Q: What chemical problem does this site pose for a binder?

A: The target, a nucleotidyltransferase domain-containing protein from Vulcanisaeta, sets a cluster of aspartates between hydrophobic patches on its strands and a helix. The binder, a two-helix miniprotein of 64 residues, must cover greasy surface while accommodating charge. All structures and binding changes here are computed predictions, not laboratory measurements.

Q: Here is the target: MNIEEVILEATKIVTPSPEEKVKVMNVANDILKLLTSELLKRNYRNFDVTIQGSVAKDTWLPGDRDIDIFIVLSRDYFNMIKDGSIINDLIGIAVENNINWNIKYAQHPYIQFLIDDFEIDVVPCIRINLVRNH

And the starting binder, our current lead: NFDVEEFLEDYFRKRKEREREKAKEHMKEIKDYLEEVFGDGGDNELIERILKYIERILLRALEQ

Modelled complex:
């Protein structure tokens, strides 16, 4: 095997396969659709569910099963984020869909969905008027 | 309002730290592969050059 072939083979170790890319994107998109429809059923309005982090940037590495999903809400929801009402609704969505979950505590609480070997952060946040690449 | 920007900065900083640690794990895997290919009489200097090349590309991608 020549040097160019060795470099190519070594580089595959940090390059997701097309099959792995499809798998990750399917999980991420399925959760986007689920959250959007379930939040609408619960009378949420003025929100967006977006993929963030390395999946959005296409920079994730093979074997990475962390998915970052944000629920971007209007400022009207600020108190519901802080008092846990939105988290309780997200727990309800997880339970109704047989999804295991964990609560994560930071300055704002968020939930983590556990599906197979995927850890999917589901983070409610207030829409802010900032130009920032995430 | 006040906490949202700080939360986002901390959340993504921690996420990037985890990505860098995973990158280090993969670089060890690459090193093991290269050592296997070049064997026990290997070109240690060549292996280090290949590792630095791949690492540079990988870290630039993660800094986006």
């Amino acid at each position: 095997m020549n040097i160019e072939e060795v470099i190519l083979e070594a580089t595959k170790i940090v390059t997701p396969s097309p099959e792995e890319k499809v798998k990750v994107m399917n999980v991420a998109n399925d959760i986007l659709k689920l959250l959007t429809s379930e939040l609408l059923k619960r009378n949420y309005r003025n929100f967006d569910v977006t993929i963030q982090g390395s999946v959005a940037k296409d920079t994730w590495l093979p074997g990475d099963r962390d998915i970052d999903i944000f629920i971007v809400l209007s400022r009207d929801y600020f108190n519901m984020i802080k008092d846990g009402s939105i988290i309780n609704d997200l727990i309800g969505i997880a339970v109704e869909n047989n999804i295991n979950w964990n609560i994560k505590y930071a300055q704002h609480p968020y939930i983590q969905f556990l599906i197979d070997d995927f850890e999917i952060d589901v983070v409610p946040c207030i829409r802010i008027n900032l130009v920032r690449n995430h | 309002n006040f906490d949202v920007e700080e939360f986002l900065e901390d959340y993504f900083r921690k996420r990037k730290e985890r990505e860098r640690e995973k990158a280090k794990e993969h670089m060890k895997e690459i090193k093991d592969y290269l050592e296997e290919v070049f064997g026990d009489g290997g070109d240690n200097e060549l292996i280090e050059r290949i590792l630095k090349y791949i690492e540079r590309i990988l870290l630039r991608a993660l800094e986006q």

In the first trial, binder Ile54 on helix 2 grazes target Ala10 and Thr11. Does Ile54Val do anything to binding at all?

A: Yes, it is predicted to weaken it. Valine keeps no steady contact, probably because it is too short to reach the target helix.

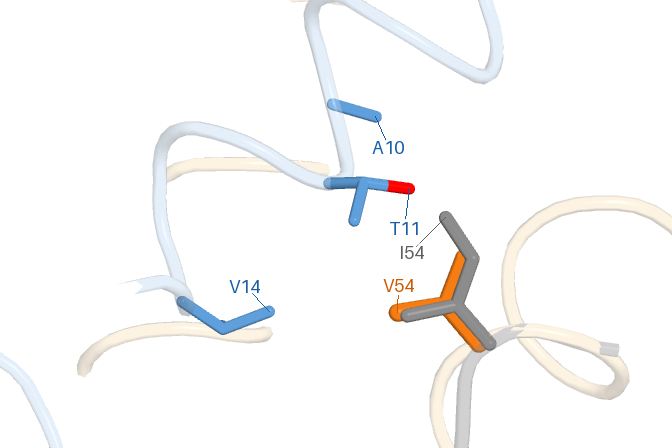
Ile54Val near target Ala10, Thr11 and Val14, with the old side chain gray, the new one orange and target residues blue. These views use one predicted model apiece and draw its polar contacts as dashes; some don't hold up in repeat predictions, and the text doesn't count them.

Q: The backbone of binder Gln64, the last residue, hydrogen-bonds to target Lys57. Tell me what Gln64Leu does to affinity.

A: It leaves predicted affinity about unchanged. That bond goes, as do two contacts elsewhere, while binder Leu62 picks up target Thr59 and Leu61, perhaps compensating. The edit is dropped.

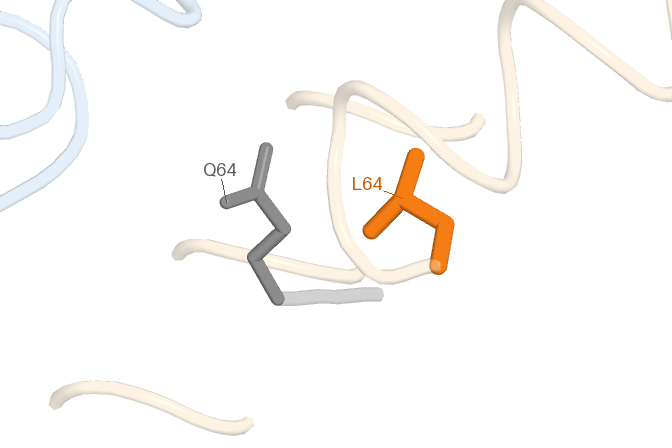
Gln64Leu, with the old binder laid onto the new pose and no target residue close enough to draw.

Q: At the binder's other end, Asn1 hydrogen-bonds to target Arg75. Could you tell me how binding shifts, if at all, with Asn1His?

A: It doesn't shift appreciably in the prediction, so Asn1 stays. Histidine finds no lasting partner, suggesting this terminal bond matters little.

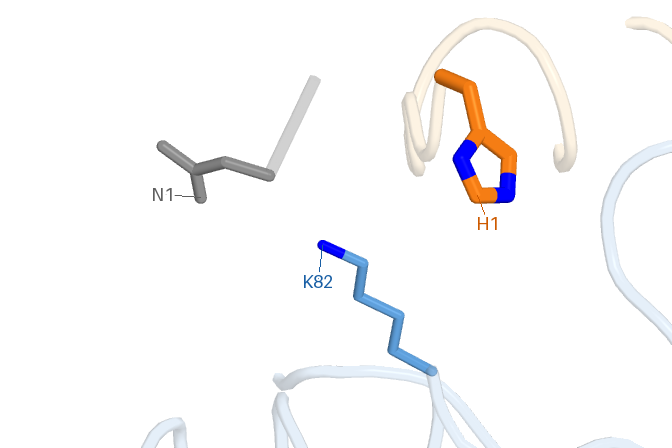
Asn1His near target Lys82, with the old binder laid onto the new pose.

Q: Binder Glu29 on helix 1 rests against target Ile13. Does Glu29Asp affect binding?

A: Not really, it's predicted to be neutral, and Glu29 stays. The shorter aspartate only brushes Ile13, so this contact seems to be minor.

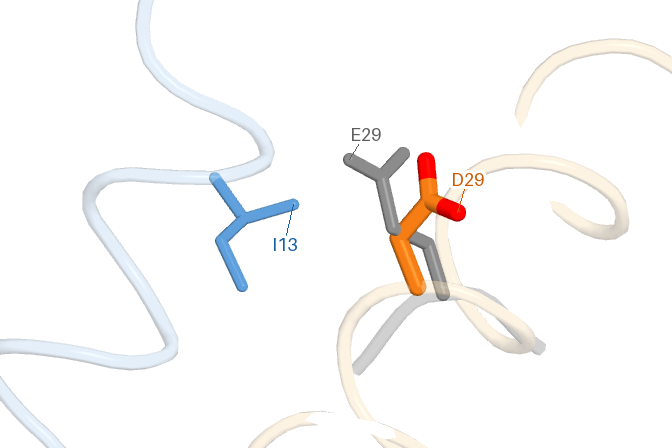
Glu29Asp beside target Ile13.

Q: Binder Arg15 forms salt bridges with target Asp64 and Asp68 and hydrogen bonds with Ser54 and the Asp66 backbone. Binder Ile30 lies against target Ala10 and Ile13. What do Arg15Gln and Ile30Trp together do to affinity?

A: They lower predicted affinity sharply, leaving no reliable bound arrangement. Glutamine removes a positive charge among aspartates, and tryptophan may crowd the helix, but either could be responsible.

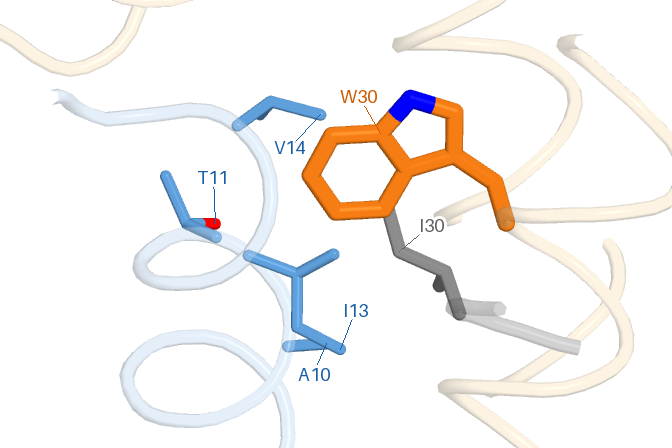
Ile30Trp near target Ala10, Ile13 and Val14, with the variant laid onto the earlier design's pose.

Q: On helix 1, binder Glu6 skims target Gln107, and binder Phe7 nestles among target Ala106, His108, Tyr110 and Val123. How does binding shift with Glu6His plus Phe7Tyr?

A: It shifts far downward in the prediction, and the binder's placement becomes uncertain. An added hydroxyl may suit that pocket poorly, though the histidine's share is unknown.

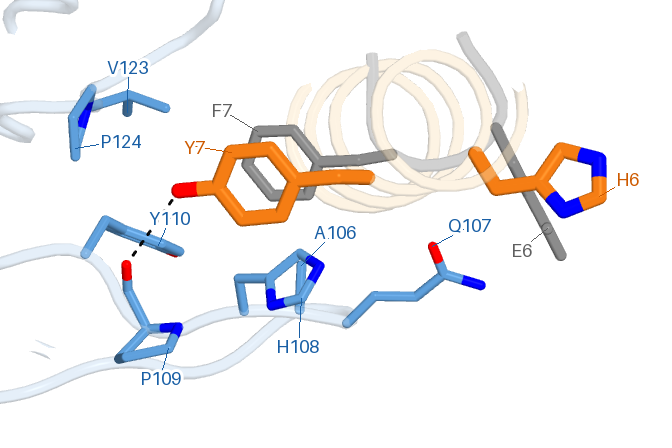
Phe7Tyr and Glu6His near target Ala106, Gln107, His108, Tyr110 and Val123.

Q: Does Phe7Ile alone, in that same pocket, do anything to binding?

A: Yes, it greatly weakens predicted binding, again with no trustworthy pose. Isoleucine is hydrophobic, but its short, branched shape probably cannot fill the ring's space.

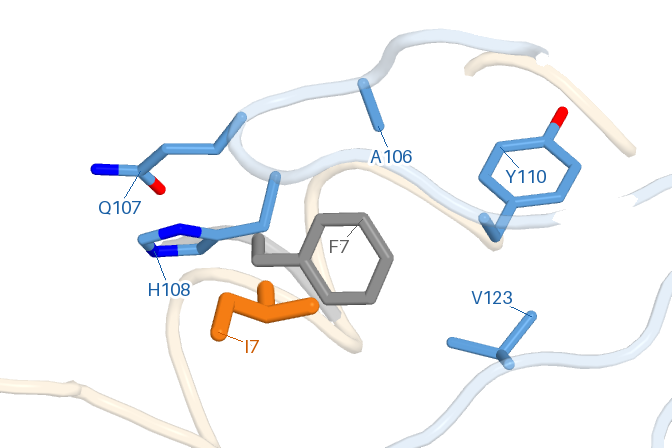
Phe7Ile among target Ala106, His108, Tyr110 and Val123.

Q: Binder Glu5 leans on target Leu130. Tell me what Glu5Arg does to affinity.

A: It leaves computed affinity much the same, so the edit is set aside. Arginine hardly reaches Leu130, and tolerance of a reversed charge suggests a peripheral position.

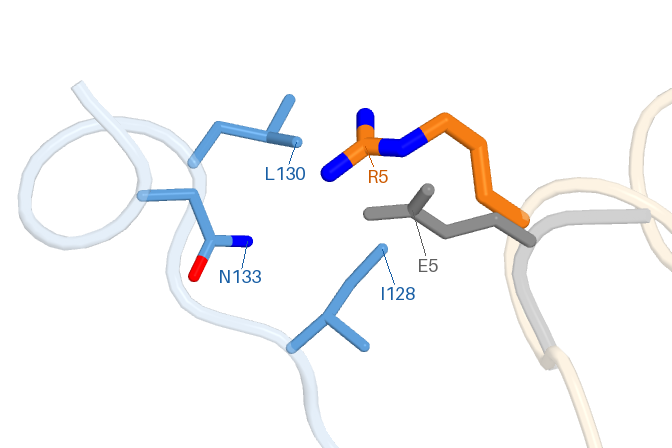
Glu5Arg near target Ile128, Leu130 and Asn133.

Q: Binder Phe38, on helix 1, covers target Ile3 and Val6, while binder Ile54 still grazes target Ala10 and Thr11. How does binding shift with Phe38Arg and Ile54Thr?

A: Steeply downward, by prediction, with no dependable pose. Both put polar groups against a largely hydrophobic helix face, a plausible cause, though their effects cannot be separated.

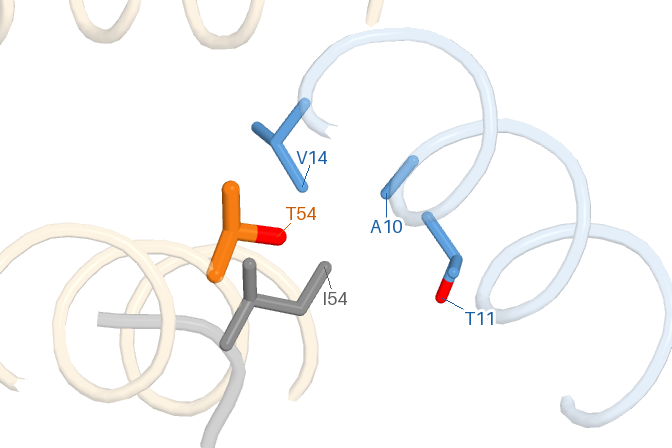
Ile54Thr near target Ala10, Thr11 and Val14.

Q: The next trial pairs Arg15Lys, at the aspartate cluster, with Ile54Phe, at that light helix contact. Does this do anything to binding?

A: Yes, it strengthens predicted binding, and this becomes the current lead. Lys15 forms salt bridges with target Asp68 and Asp121, while Phe54 packs against target Ala10, Thr11 and Val14. Keeping the charge while filling a gap may explain the gain, but neither edit can take sole credit.

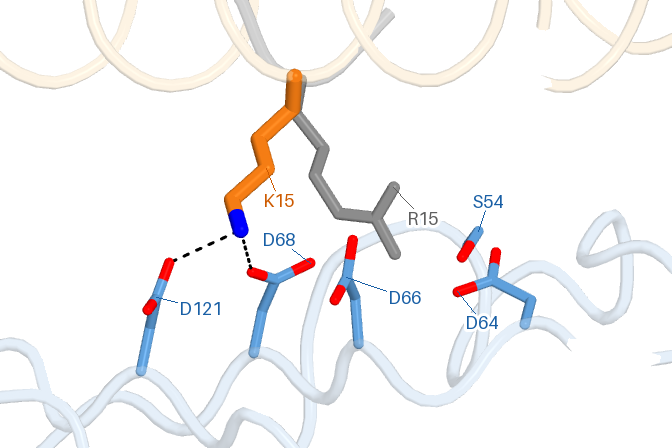
Arg15Lys among target Ser54, Asp64, Asp66, Asp68 and Asp121.

Q: Binder Ala61, late in helix 2, just reaches target Thr59. What does Ala61Gln do to affinity?

A: It raises predicted affinity and joins the current lead. Glutamine settles against Thr59, probably because a longer polar side chain spans the distance to this loop.

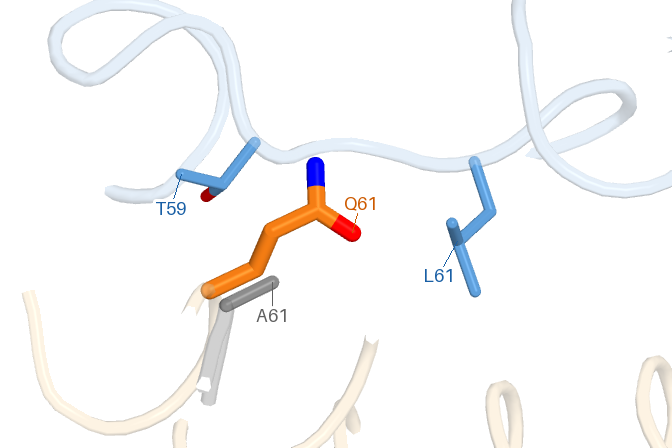
Ala61Gln beside target Thr59 and Leu61.

Q: Binder Phe12 on helix 1 sits against target Phe70. Could you tell me how binding shifts with Phe12Ile?

A: Predicted binding shifts a long way down. Isoleucine holds no steady contact, and binder Tyr11 and Lys15 lose their packing against target Asp68. The ring may help seat its neighbours.

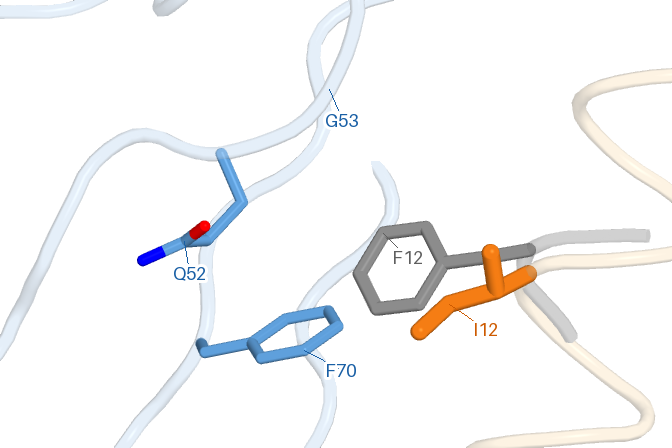
Phe12Ile near target Gln52, Gly53 and Phe70.

Q: In the current lead, binder Phe7 touches target His108, Tyr110 and Val123. Does Phe7Met affect binding?

A: Yes, it is predicted to weaken it. Methionine reaches target Ala106, Gln107, His108 and Val123 but loses Tyr110. A flexible chain may be only a partial substitute for the ring.

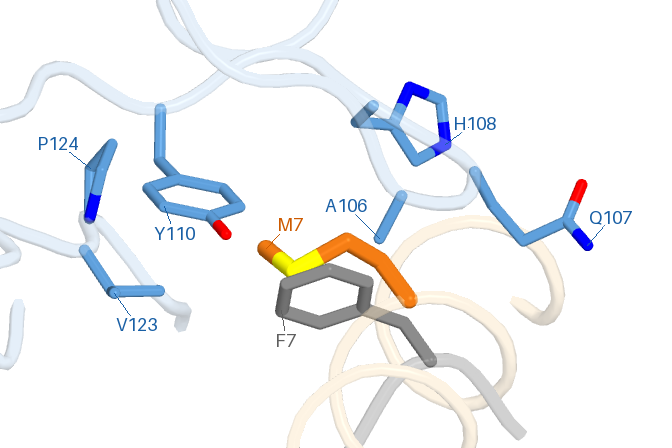
Phe7Met among target Ala106, Gln107, His108, Tyr110 and Val123.

Q: Binder Phe54 now spans target Ile7, Ala10, Thr11 and Val14. Tell me what Phe54Met does to affinity.

A: It lowers predicted affinity. Methionine keeps only Ala10 and Thr11, which supports the idea that this spot rewards a broad side chain.

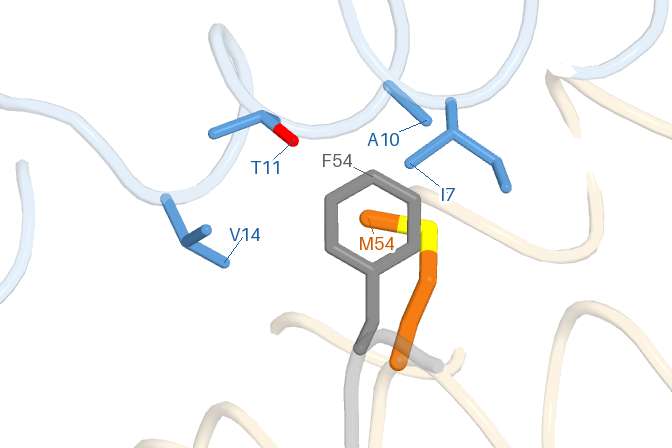
Phe54Met against target Ile7, Ala10, Thr11 and Val14.

Q: On helix 1, binder Arg18 forms salt bridges with target Asp66 and Glu119, and binder Lys22 with target Asp64 and Asp66. How does binding shift with Arg18Lys and Lys22Asn?

A: It shifts strongly downward in the prediction. The binder sits differently, and neither new residue keeps a partner. Lost charge at 22 or shorter reach at 18 could each contribute.

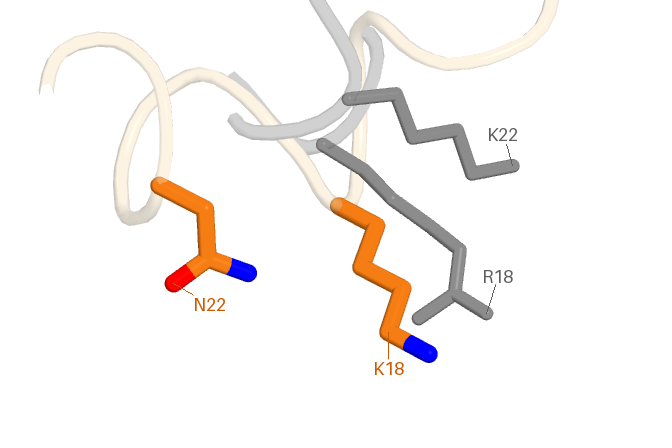
Lys22Asn and Arg18Lys, with the old binder laid onto the new pose and no target residue close enough to draw.

Q: Binder His26, midway along helix 1, contacts target Ile13 and Leu61 and hydrogen-bonds to the Pro62 backbone. Does His26Lys do anything to binding?

A: Yes, it strengthens predicted binding and enters the current lead. Lysine keeps those contacts and adds packing with target Val14 and Pro62, although binder Arg18 loses its bridge to target Glu119. Its long carbon chain probably suits the hydrophobic surface while its amine reaches the backbone.

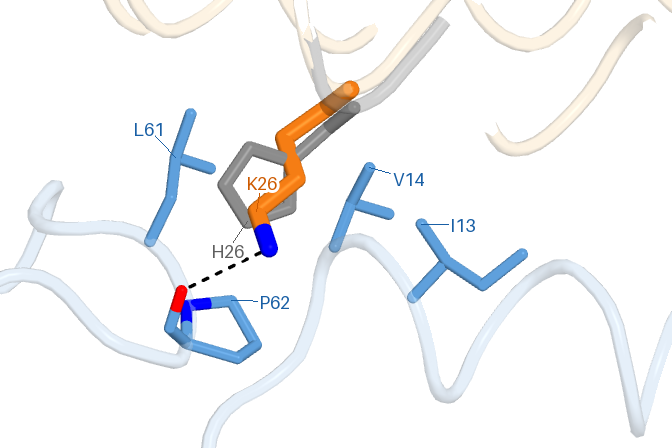
His26Lys among target Ile13, Val14, Leu61 and Pro62.

Q: Binder Phe7 still occupies its pocket, with a backbone hydrogen bond to target Gln107, and binder Tyr33 lies along target Val6, Glu9 and Ala10. What do Phe7Met and Tyr33Phe together do to affinity?

A: They leave predicted affinity roughly unchanged, and neither is kept. Met7 retains only target His108, while Phe33 keeps all of tyrosine's partners. The contacts don't explain why methionine is tolerated here. Phe33 or the Lys26 now present might compensate.

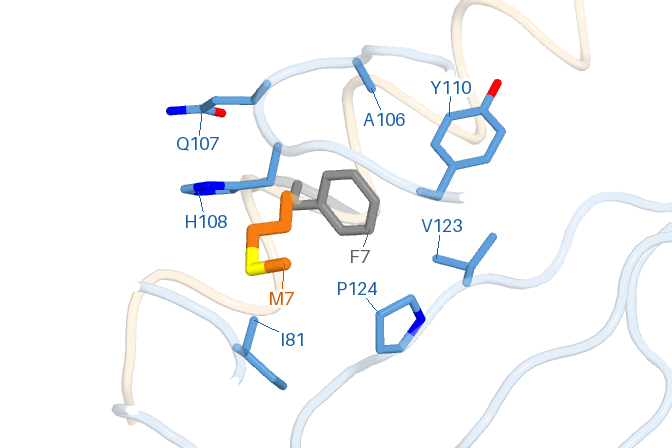
Phe7Met near target Gln107, His108, Tyr110 and Val123.

Q: Which design comes out best overall?

A: The one carrying Arg15Lys, His26Lys, Ile54Phe and Ala61Gln. It is predicted to bind far better than the start, with a confidently modelled interface.

Its sequence is: NFDVEEFLEDYFRKKKEREREKAKEKMKEIKDYLEEVFGDGGDNELIERILKYFERILLRQLEQ

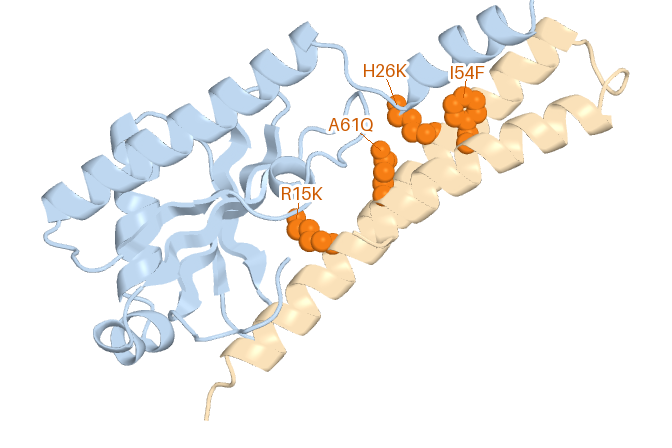
The final complex, with the target pale blue, the binder pale orange and side chains that differ from the start as orange spheres.

Q: So what does this target want from a binder?

A: The predictions favor phenylalanine at binder positions 7 and 12, against the target's strands. Between them, binder Tyr11 hydrogen-bonds to target Asp68 and Asp121, though no trial varies it. Positive side chains at binder 15, 18 and 22 complement the aspartates, on evidence from paired edits.

Along the target helix, the predictions favor a broad ring at binder 54 and lysine at 26, with Tyr33 and Phe38 covering the rest. Glutamine at binder 61 reaches the neighbouring loop. The swaps at binder 1, 5, 29 and 64 matter little.

The predictions argue against isoleucine at 7 or 12 and smaller side chains at 54. Less certainly, they disfavor removing positive charge near the aspartates or turning polar groups toward the helix's hydrophobic face.